# Editing a minibinder against an NlpC/P60 protein

The target is an NlpC/P60 domain-containing protein from Hyphomicrobiales.

Target sequence: MSPTLIVETARGWVGTPYRHLSATRGAGCDCLGLIRGVWAELYGALPEVPNYRADARDLRDLLAAAEARLQRAEMGAGVIVLFRLGAVPRHCGIMTSTTRFIHAQERIGVAEANLTEGWAKRVVGCFAFPEI

Starting binder: MSAKEKFLDAFDEGNLEKMLEILEELGIDEKKVEEYFEAVKGEPDEFEKKLLLIIVFAREGYMSKEEAEDYVDVYSENLKNNNKEEYLELLKAN

Structure prediction before any mutation:
Amino acid sequence: MSPTLIVETARGWVGTPYRHLSATRGAGCDCLGLIRGVWAELYGALPEVPNYRADARDLRDLLAAAEARLQRAEMGAGVIVLFRLGAVPRHCGIMTSTTRFIHAQERIGVAEANLTEGWAKRVVGCFAFPEI
Amino acid sequence: MSAKEKFLDAFDEGNLEKMLEILEELGIDEKKVEEYFEAVKGEPDEFEKKLLLIIVFAREGYMSKEEAEDYVDVYSENLKNNNKEEYLELLKAN
């Protein structure tokens, strides 16, 4: 999947309001919901994750699943980025360059932002969207 | 599941009421919580109240101040008045 297509797809979500446990462009999503929504647009289906619980709400489990199913990638346009708070992964987004990313935040919604020092030092992994 | 895990999950869910319930169950005085809401410039909205509750939780000893600083550091850009230093001062006060 080309980085350009991934970034263009993610930019289509900018302005989507924040809504916990949602993945609907324009209507609402959370940080994981953004990843899931972009994935559905790129592949035509949500990711298949056989070891996740049905509600899949725990980002701690998401890091383990990403490591098991996705290729780790260098930071750059079109990769999934995971962030820790404390010792636990709790946030995610999609990189648009080496210094910028798109993510969903409470109160703001989906926006493209700078990868500030605060975010950058808390990256726990970057992962590629798979080739078809 | 520990009180800390429940509290931080409630933060991620945007569930201010659950965070307040957990503080009450831990015996943390509502008047003390209100003092934190009153200590910041302006009227905190629900998001700002959640971040202040992270500070309360850490100051009461239920999470480390270093871990709470992670929350202030990454979420401070969402504050209405760009008052990151104000929140850090509340976290670090003696």

All structures and outcomes here are computed predictions about the binding interface, not measurements.

## 1. N78->M

Is the N78->M design predicted to bind worse than the starting binder, our first baseline?

Result: No, it is predicted to bind better. Position 78, on binder helix 5, keeps its backbone hydrogen bond to target R107, while its packing shifts from target I108 to Q105. A longer, nonpolar side chain may cover this patch better than asparagine does. This design becomes the baseline.

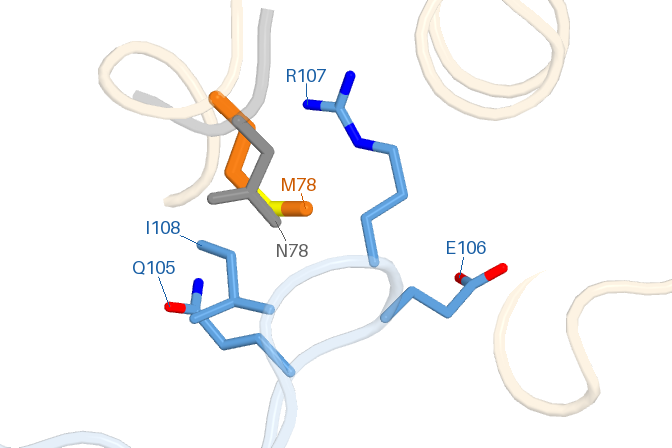
N78->M, with the old side chain gray, the new one orange, and target Q105, E106, R107 and I108 blue. Only one of the repeated predictions is pictured each time, with dashes for its possible hydrogen bonds; the text goes by what most predictions agree on, which may be fewer bonds.

## 2. I54->L

Is I54->L expected to strengthen, weaken or preserve binding?

Result: Weaken it, by this prediction. Neither residue at this helix 4 position makes steady contact with the target. Elsewhere, target R57 loses its packing against binder D12 and gains a salt bridge with binder E13, so the effect may be indirect. The baseline keeps I54.

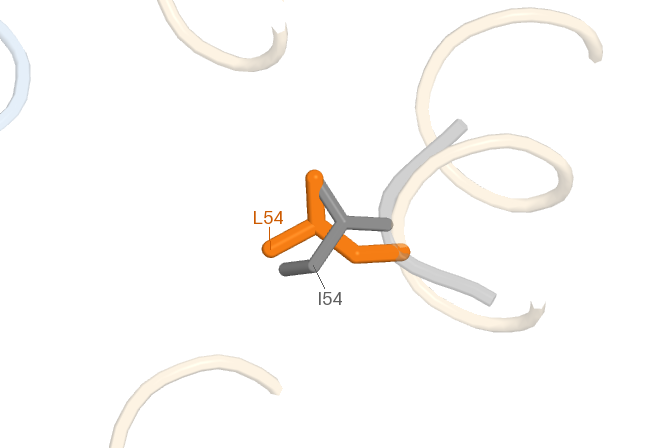
I54->L, with no target residue near enough to be drawn.

## 3. D9->E + D12->E + E13->S

Can you make D9->E + D12->E + E13->S without expecting to lose binding?

Result: Yes, binding is predicted to hold about steady. On binder helix 1, positions 9 and 12 both lose their salt bridges to target R90. The new glutamates rest against target A56 and R57, respectively, and the serine keeps the contact with target H20. Those salt bridges therefore seem dispensable. The baseline is unchanged.

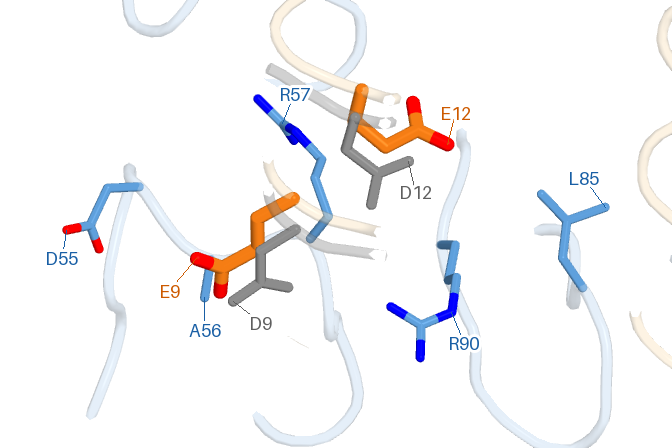
D9->E + D12->E, shown with target A56, R57 and R90.

## 4. Y71->M

Does the Y71->M design have weaker predicted binding than the baseline?

Result: Yes, predicted binding is far weaker. On helix 5, both tyrosine and methionine lie against target L85, so the contacts alone do not explain the loss. A broad, rigid ring may fill the space better than a flexible chain. Y71 stays.

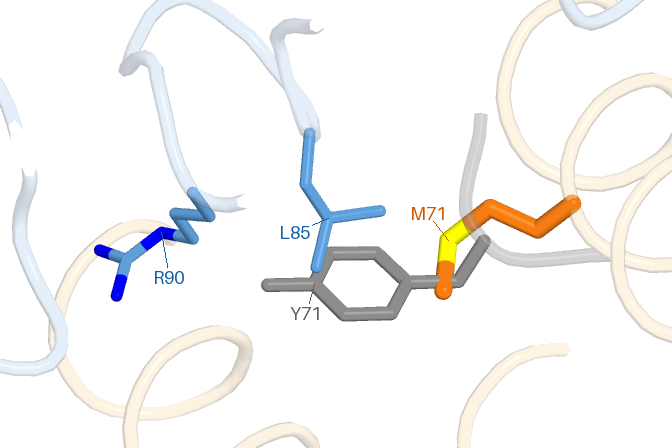
Y71->M beside target L85 and R90.

## 5. D9->N + D12->L

What is your best estimate: does D9->N + D12->L strengthen, weaken or preserve binding?

Result: It strengthens binding, as computed. Both helix 1 positions give up their salt bridges to target R90. The asparagine only grazes target D55, R57 and R90, while the leucine sits against R57 and adds a backbone hydrogen bond to it. Leucine may suit the hydrocarbon stem of arginine, though neither edit is tested alone. Both enter the baseline.

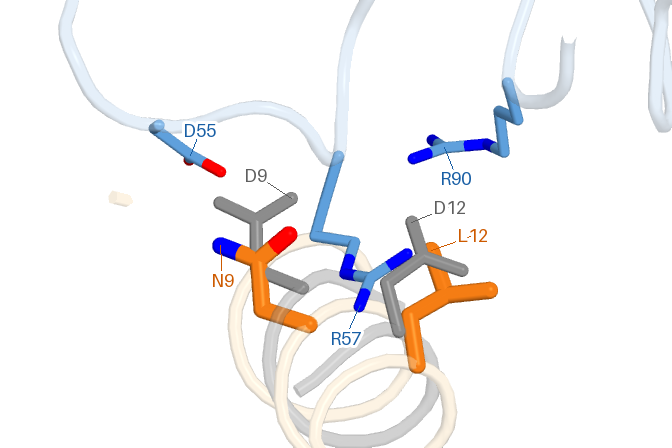
D9->N + D12->L near target D55, R57 and R90.

## 6. D45->R + V74->I

Can you order D45->R + V74->I and expect to keep binding?

Result: No, predicted binding drops sharply. Reversing the charge at binder loop position 45 removes a salt bridge to target R107. On helix 5, isoleucine keeps valine's contacts with target L85 and W119 and also reaches R122. This design cannot separate the two effects, and neither edit is kept.

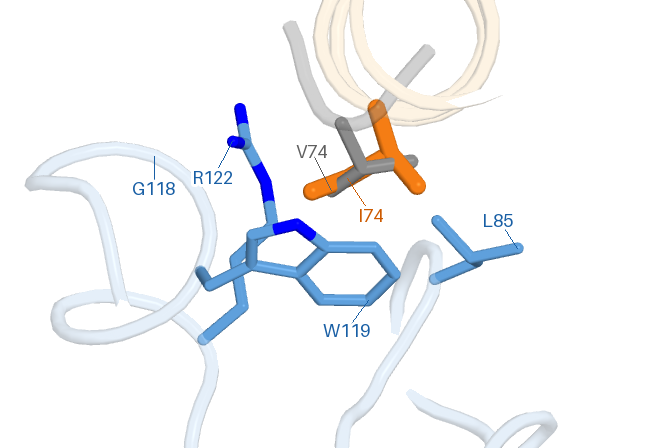
V74->I among target L85, G118, W119 and R122.

## 7. D73->Y + Y75->M + M78->E

Is D73->Y + Y75->M + M78->E modelled as a worse binder than the baseline?

Result: Yes, it is modelled as far worse. All three edits lie on helix 5. Binder Y73 touches target G118 and R122 but loses aspartate's salt bridges to K121 and R122. Binder position 75 remains marginal, and E78 gains a hydrogen bond to target Q105. The lost charge pairs and the new charge at 78 are both plausible costs. The baseline stands.

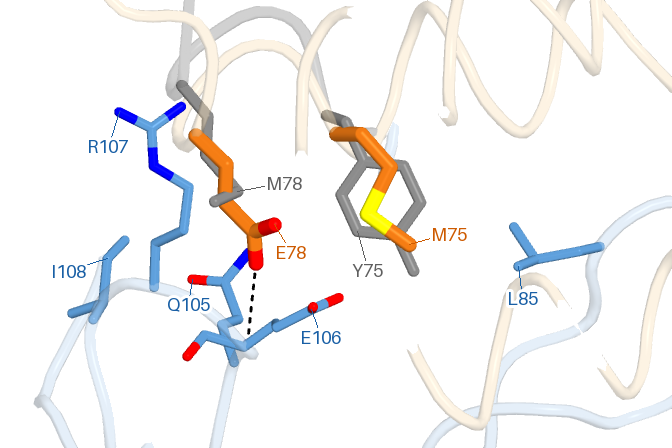
Y75->M + M78->E with target L85, Q105, R107 and I108.

## 8. V74->I

Would you predict that V74->I alone strengthens, weakens or preserves binding?

Result: It weakens binding greatly, by this prediction. Isoleucine again meets target L85, W119 and R122, and binder L12 loses its backbone hydrogen bond to target R57. One extra carbon may crowd a snug site and shift the binder. This edit could account for the loss in design 6, leaving the cost of D45->R unknown. V74 stays.

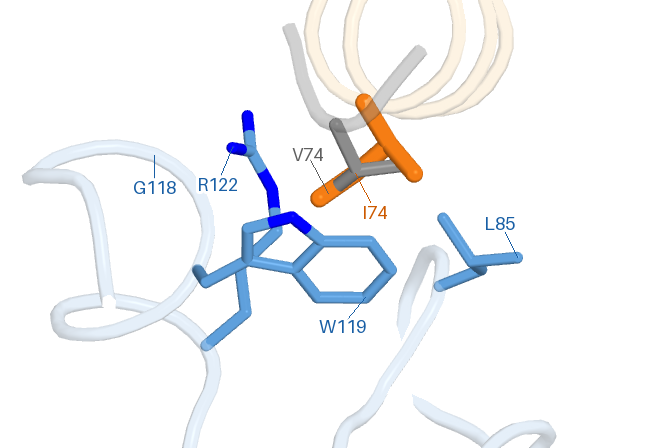
V74->I on its own, with target L85, G118, W119 and R122.

## 9. L12->E + M78->D

Can you introduce L12->E + M78->D without a predicted loss of binding?

Result: No, binding is expected to drop. Binder position 12 trades its contacts with target R57 for a backbone hydrogen bond to target Y18. Binder position 78 leaves target I108 and hydrogen bonds to Q105 and, by a backbone contact, R107. The new polar contacts apparently do not repay the lost nonpolar packing. Both edits are dropped.

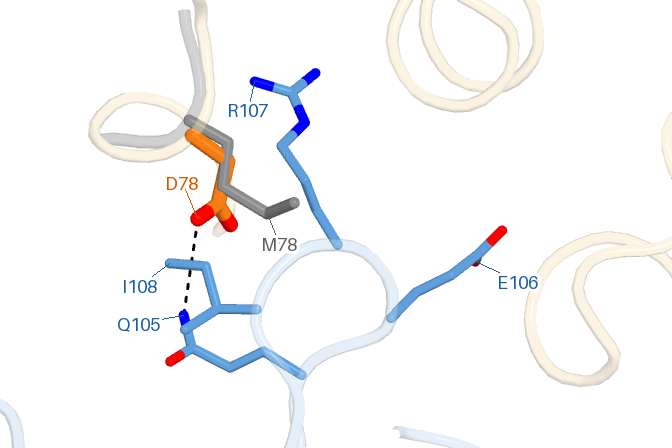
M78->D beside target Q105, E106, R107 and I108.

## 10. K50->H + D73->H

Is the K50->H + D73->H design predicted to bind worse than the baseline?

Result: No, it is predicted to be roughly equivalent. Binder position 50, on helix 4, loses its salt bridge to target E106. Position 73 loses its bridges to target K121 and R122, though it still leans on R122. A new bridge from binder E67 to target R90 may compensate, but binder K4 also nears that like-charged arginine, and L12 loses its backbone hydrogen bond. Losing the D73 bridges thus seems insufficient to explain design 7. The baseline is unchanged.

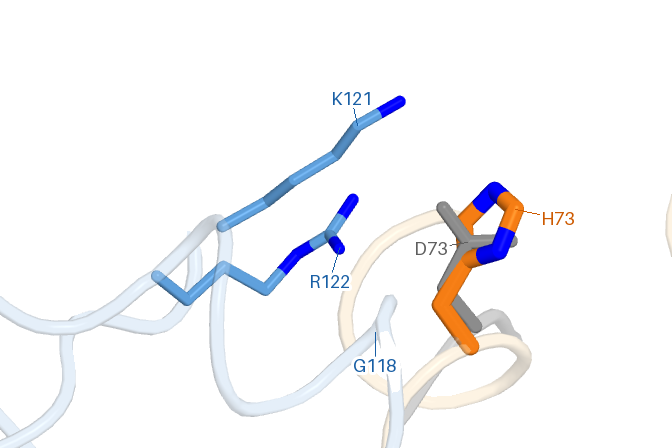
D73->H near target G118, K121 and R122.

## 11. N9->S + L12->D + M78->N

Is N9->S + L12->D + M78->N expected to strengthen, weaken or preserve binding?

Result: Weaken it greatly, by this computation. Positions 12 and 78 return to their starting residues. Binder D12 regains its salt bridge to target R90, and binder S9 hydrogen bonds to target R57, but N78 only brushes target Q105 and I108. As in design 9, added polar contacts seem a poor exchange for leucine and methionine. None of these edits is kept.

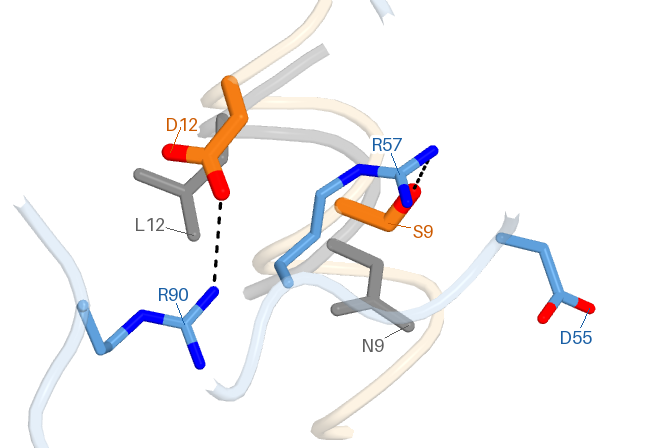
N9->S + L12->D with target D55, R57 and R90.

## 12. N9->E + L12->K + Y75->V

Can you order N9->E + L12->K + Y75->V without expecting weaker binding?

Result: No, predicted binding falls steeply. The binder cannot be placed on the target with confidence, so its new contacts are unknown. Lysine at binder position 12 might be repelled by target R57 and R90, but any of the three edits could contribute. The baseline stands.

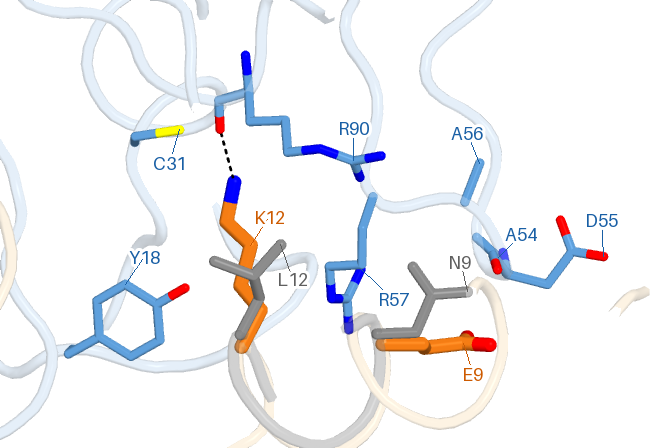
N9->E + L12->K, drawn with target Y18, D55, R57 and R90.

## 13. Y71->V

Does Y71->V give worse computed binding than the baseline?

Result: Yes, computed binding is far worse. Valine scarcely reaches target L85, and new contacts from binder L8 to target R90 and binder V74 to target R122 do not make up for the edit. Together with design 4, this suggests that nonpolar character is not enough here, and that tyrosine's shape or hydroxyl matters. Y71 stays.

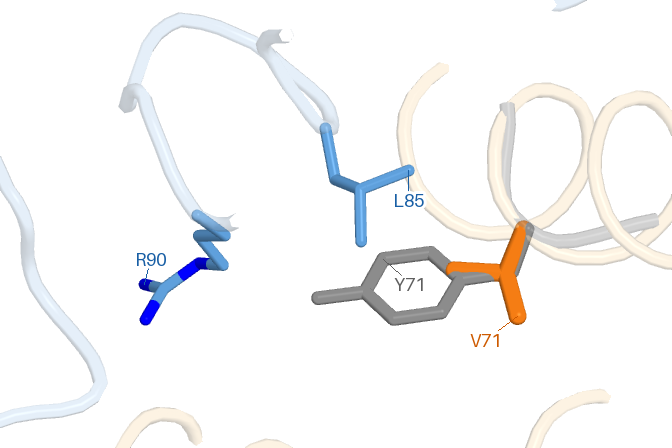
Y71->V beside target L85 and R90.

## 14. M78->D

What is your estimate for M78->D alone: stronger, weaker or preserved binding?

Result: Weaker, by this prediction. Aspartate has a backbone hydrogen bond to target R107 but loses methionine's contact with target I108, while binder Y75 settles against target Q105. This single edit supports the inference that position 78 prefers a long, nonpolar side chain to a short, polar one. M78 stays.

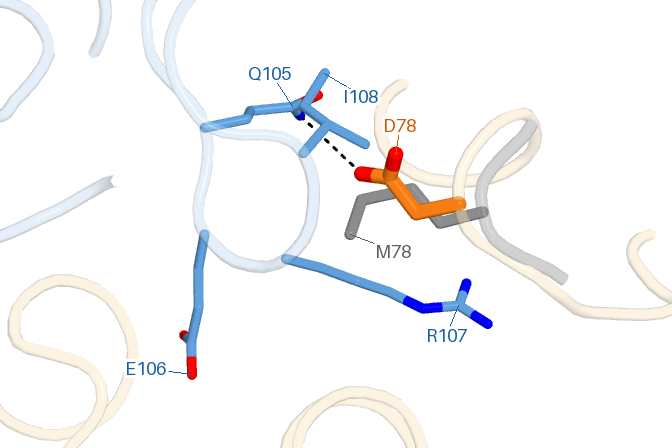
M78->D on its own, with target Q105, E106, R107 and I108.

## 15. L12->M + F47->L

Can you make L12->M + F47->L and expect to retain binding?

Result: Yes, modelled binding stays about level. Binder M12 lies against target R57 and R90, and binder L47, on helix 4, keeps phenylalanine's contact with target R107. Binder Y71 gains a hydrogen bond to target R90. Both edits leave a nonpolar side chain against an arginine, which may be why they are tolerated. The baseline keeps L12 and F47.

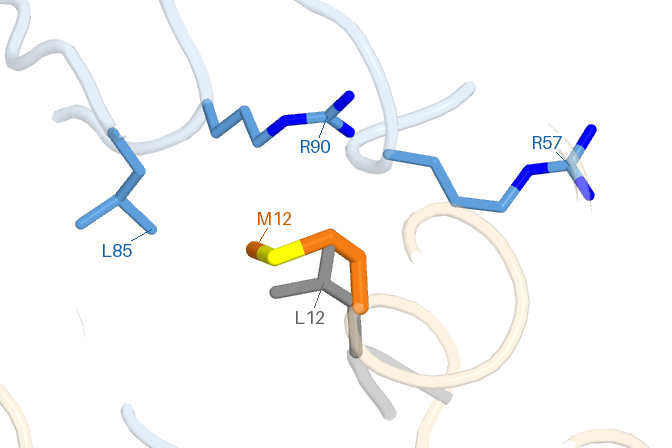
L12->M near target R57, L85 and R90.

## 16. E13->S + V72->I + N81->G

Is E13->S + V72->I + N81->G predicted to bind worse than the baseline?

Result: No, it is predicted to bind better. On helix 1, glutamate simply rests against target H20, whereas serine hydrogen bonds to both H20 and R57. Binder L12 gains contact with target R90 and loses its backbone hydrogen bond to R57. Binder positions 72 (helix 5) and 81 (a loop) have no steady target contact before or after. Serine offers a visible explanation, but it is never tested alone, and design 3 includes it without a gain. All three edits are kept.

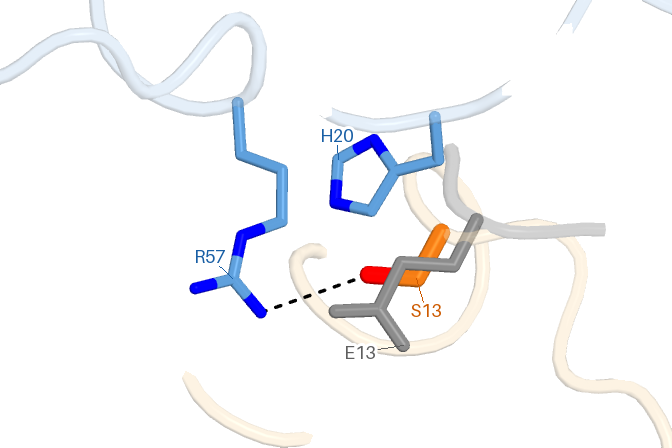
E13->S beside target H20 and R57.

## The final design

Design 16 is the best overall, carrying D9->N + D12->L + E13->S + V72->I + N78->M + N81->G. Its interface is modelled with confidence, and it is predicted to bind far better than the start.

Final binder: MSAKEKFLNAFLSGNLEKMLEILEELGIDEKKVEEYFEAVKGEPDEFEKKLLLIIVFAREGYMSKEEAEDYIDVYSEMLKGNNKEEYLELLKAN

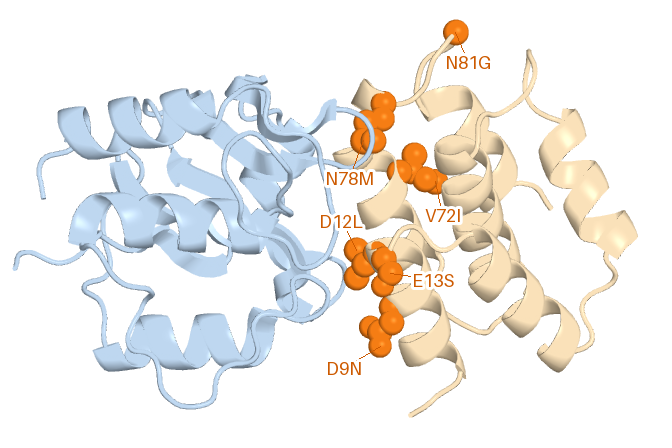
The whole final complex, with the target pale blue, the binder pale orange, and side chains that differ from the start as orange spheres.

## What this target wants from a binder

On binder helix 5, the predictions favor tyrosine at 71 against target L85, valine at 74 against target L85 and W119, and methionine at 78 across target Q105, R107 and I108. On helix 1, they favor leucine or methionine at 12 against target R57 and R90, in company with neutral, polar asparagine at 9 and serine at 13.

Salt bridges surround this packing: binder D70 with target R84 and R122, D73 with target K121 and R122, D45 with target R107, and K50 with target E106. Those of K50 and D73 appear replaceable, while D70 is untested and D45 is never edited alone.

The predictions argue against methionine or valine at 71, isoleucine at 74, aspartate or asparagine at 78, and leucine at 54. Every design that swaps L12 for a charged residue also fares worse, though always alongside other edits. Overall, they favor well-fitted nonpolar side chains over additional charge pairs.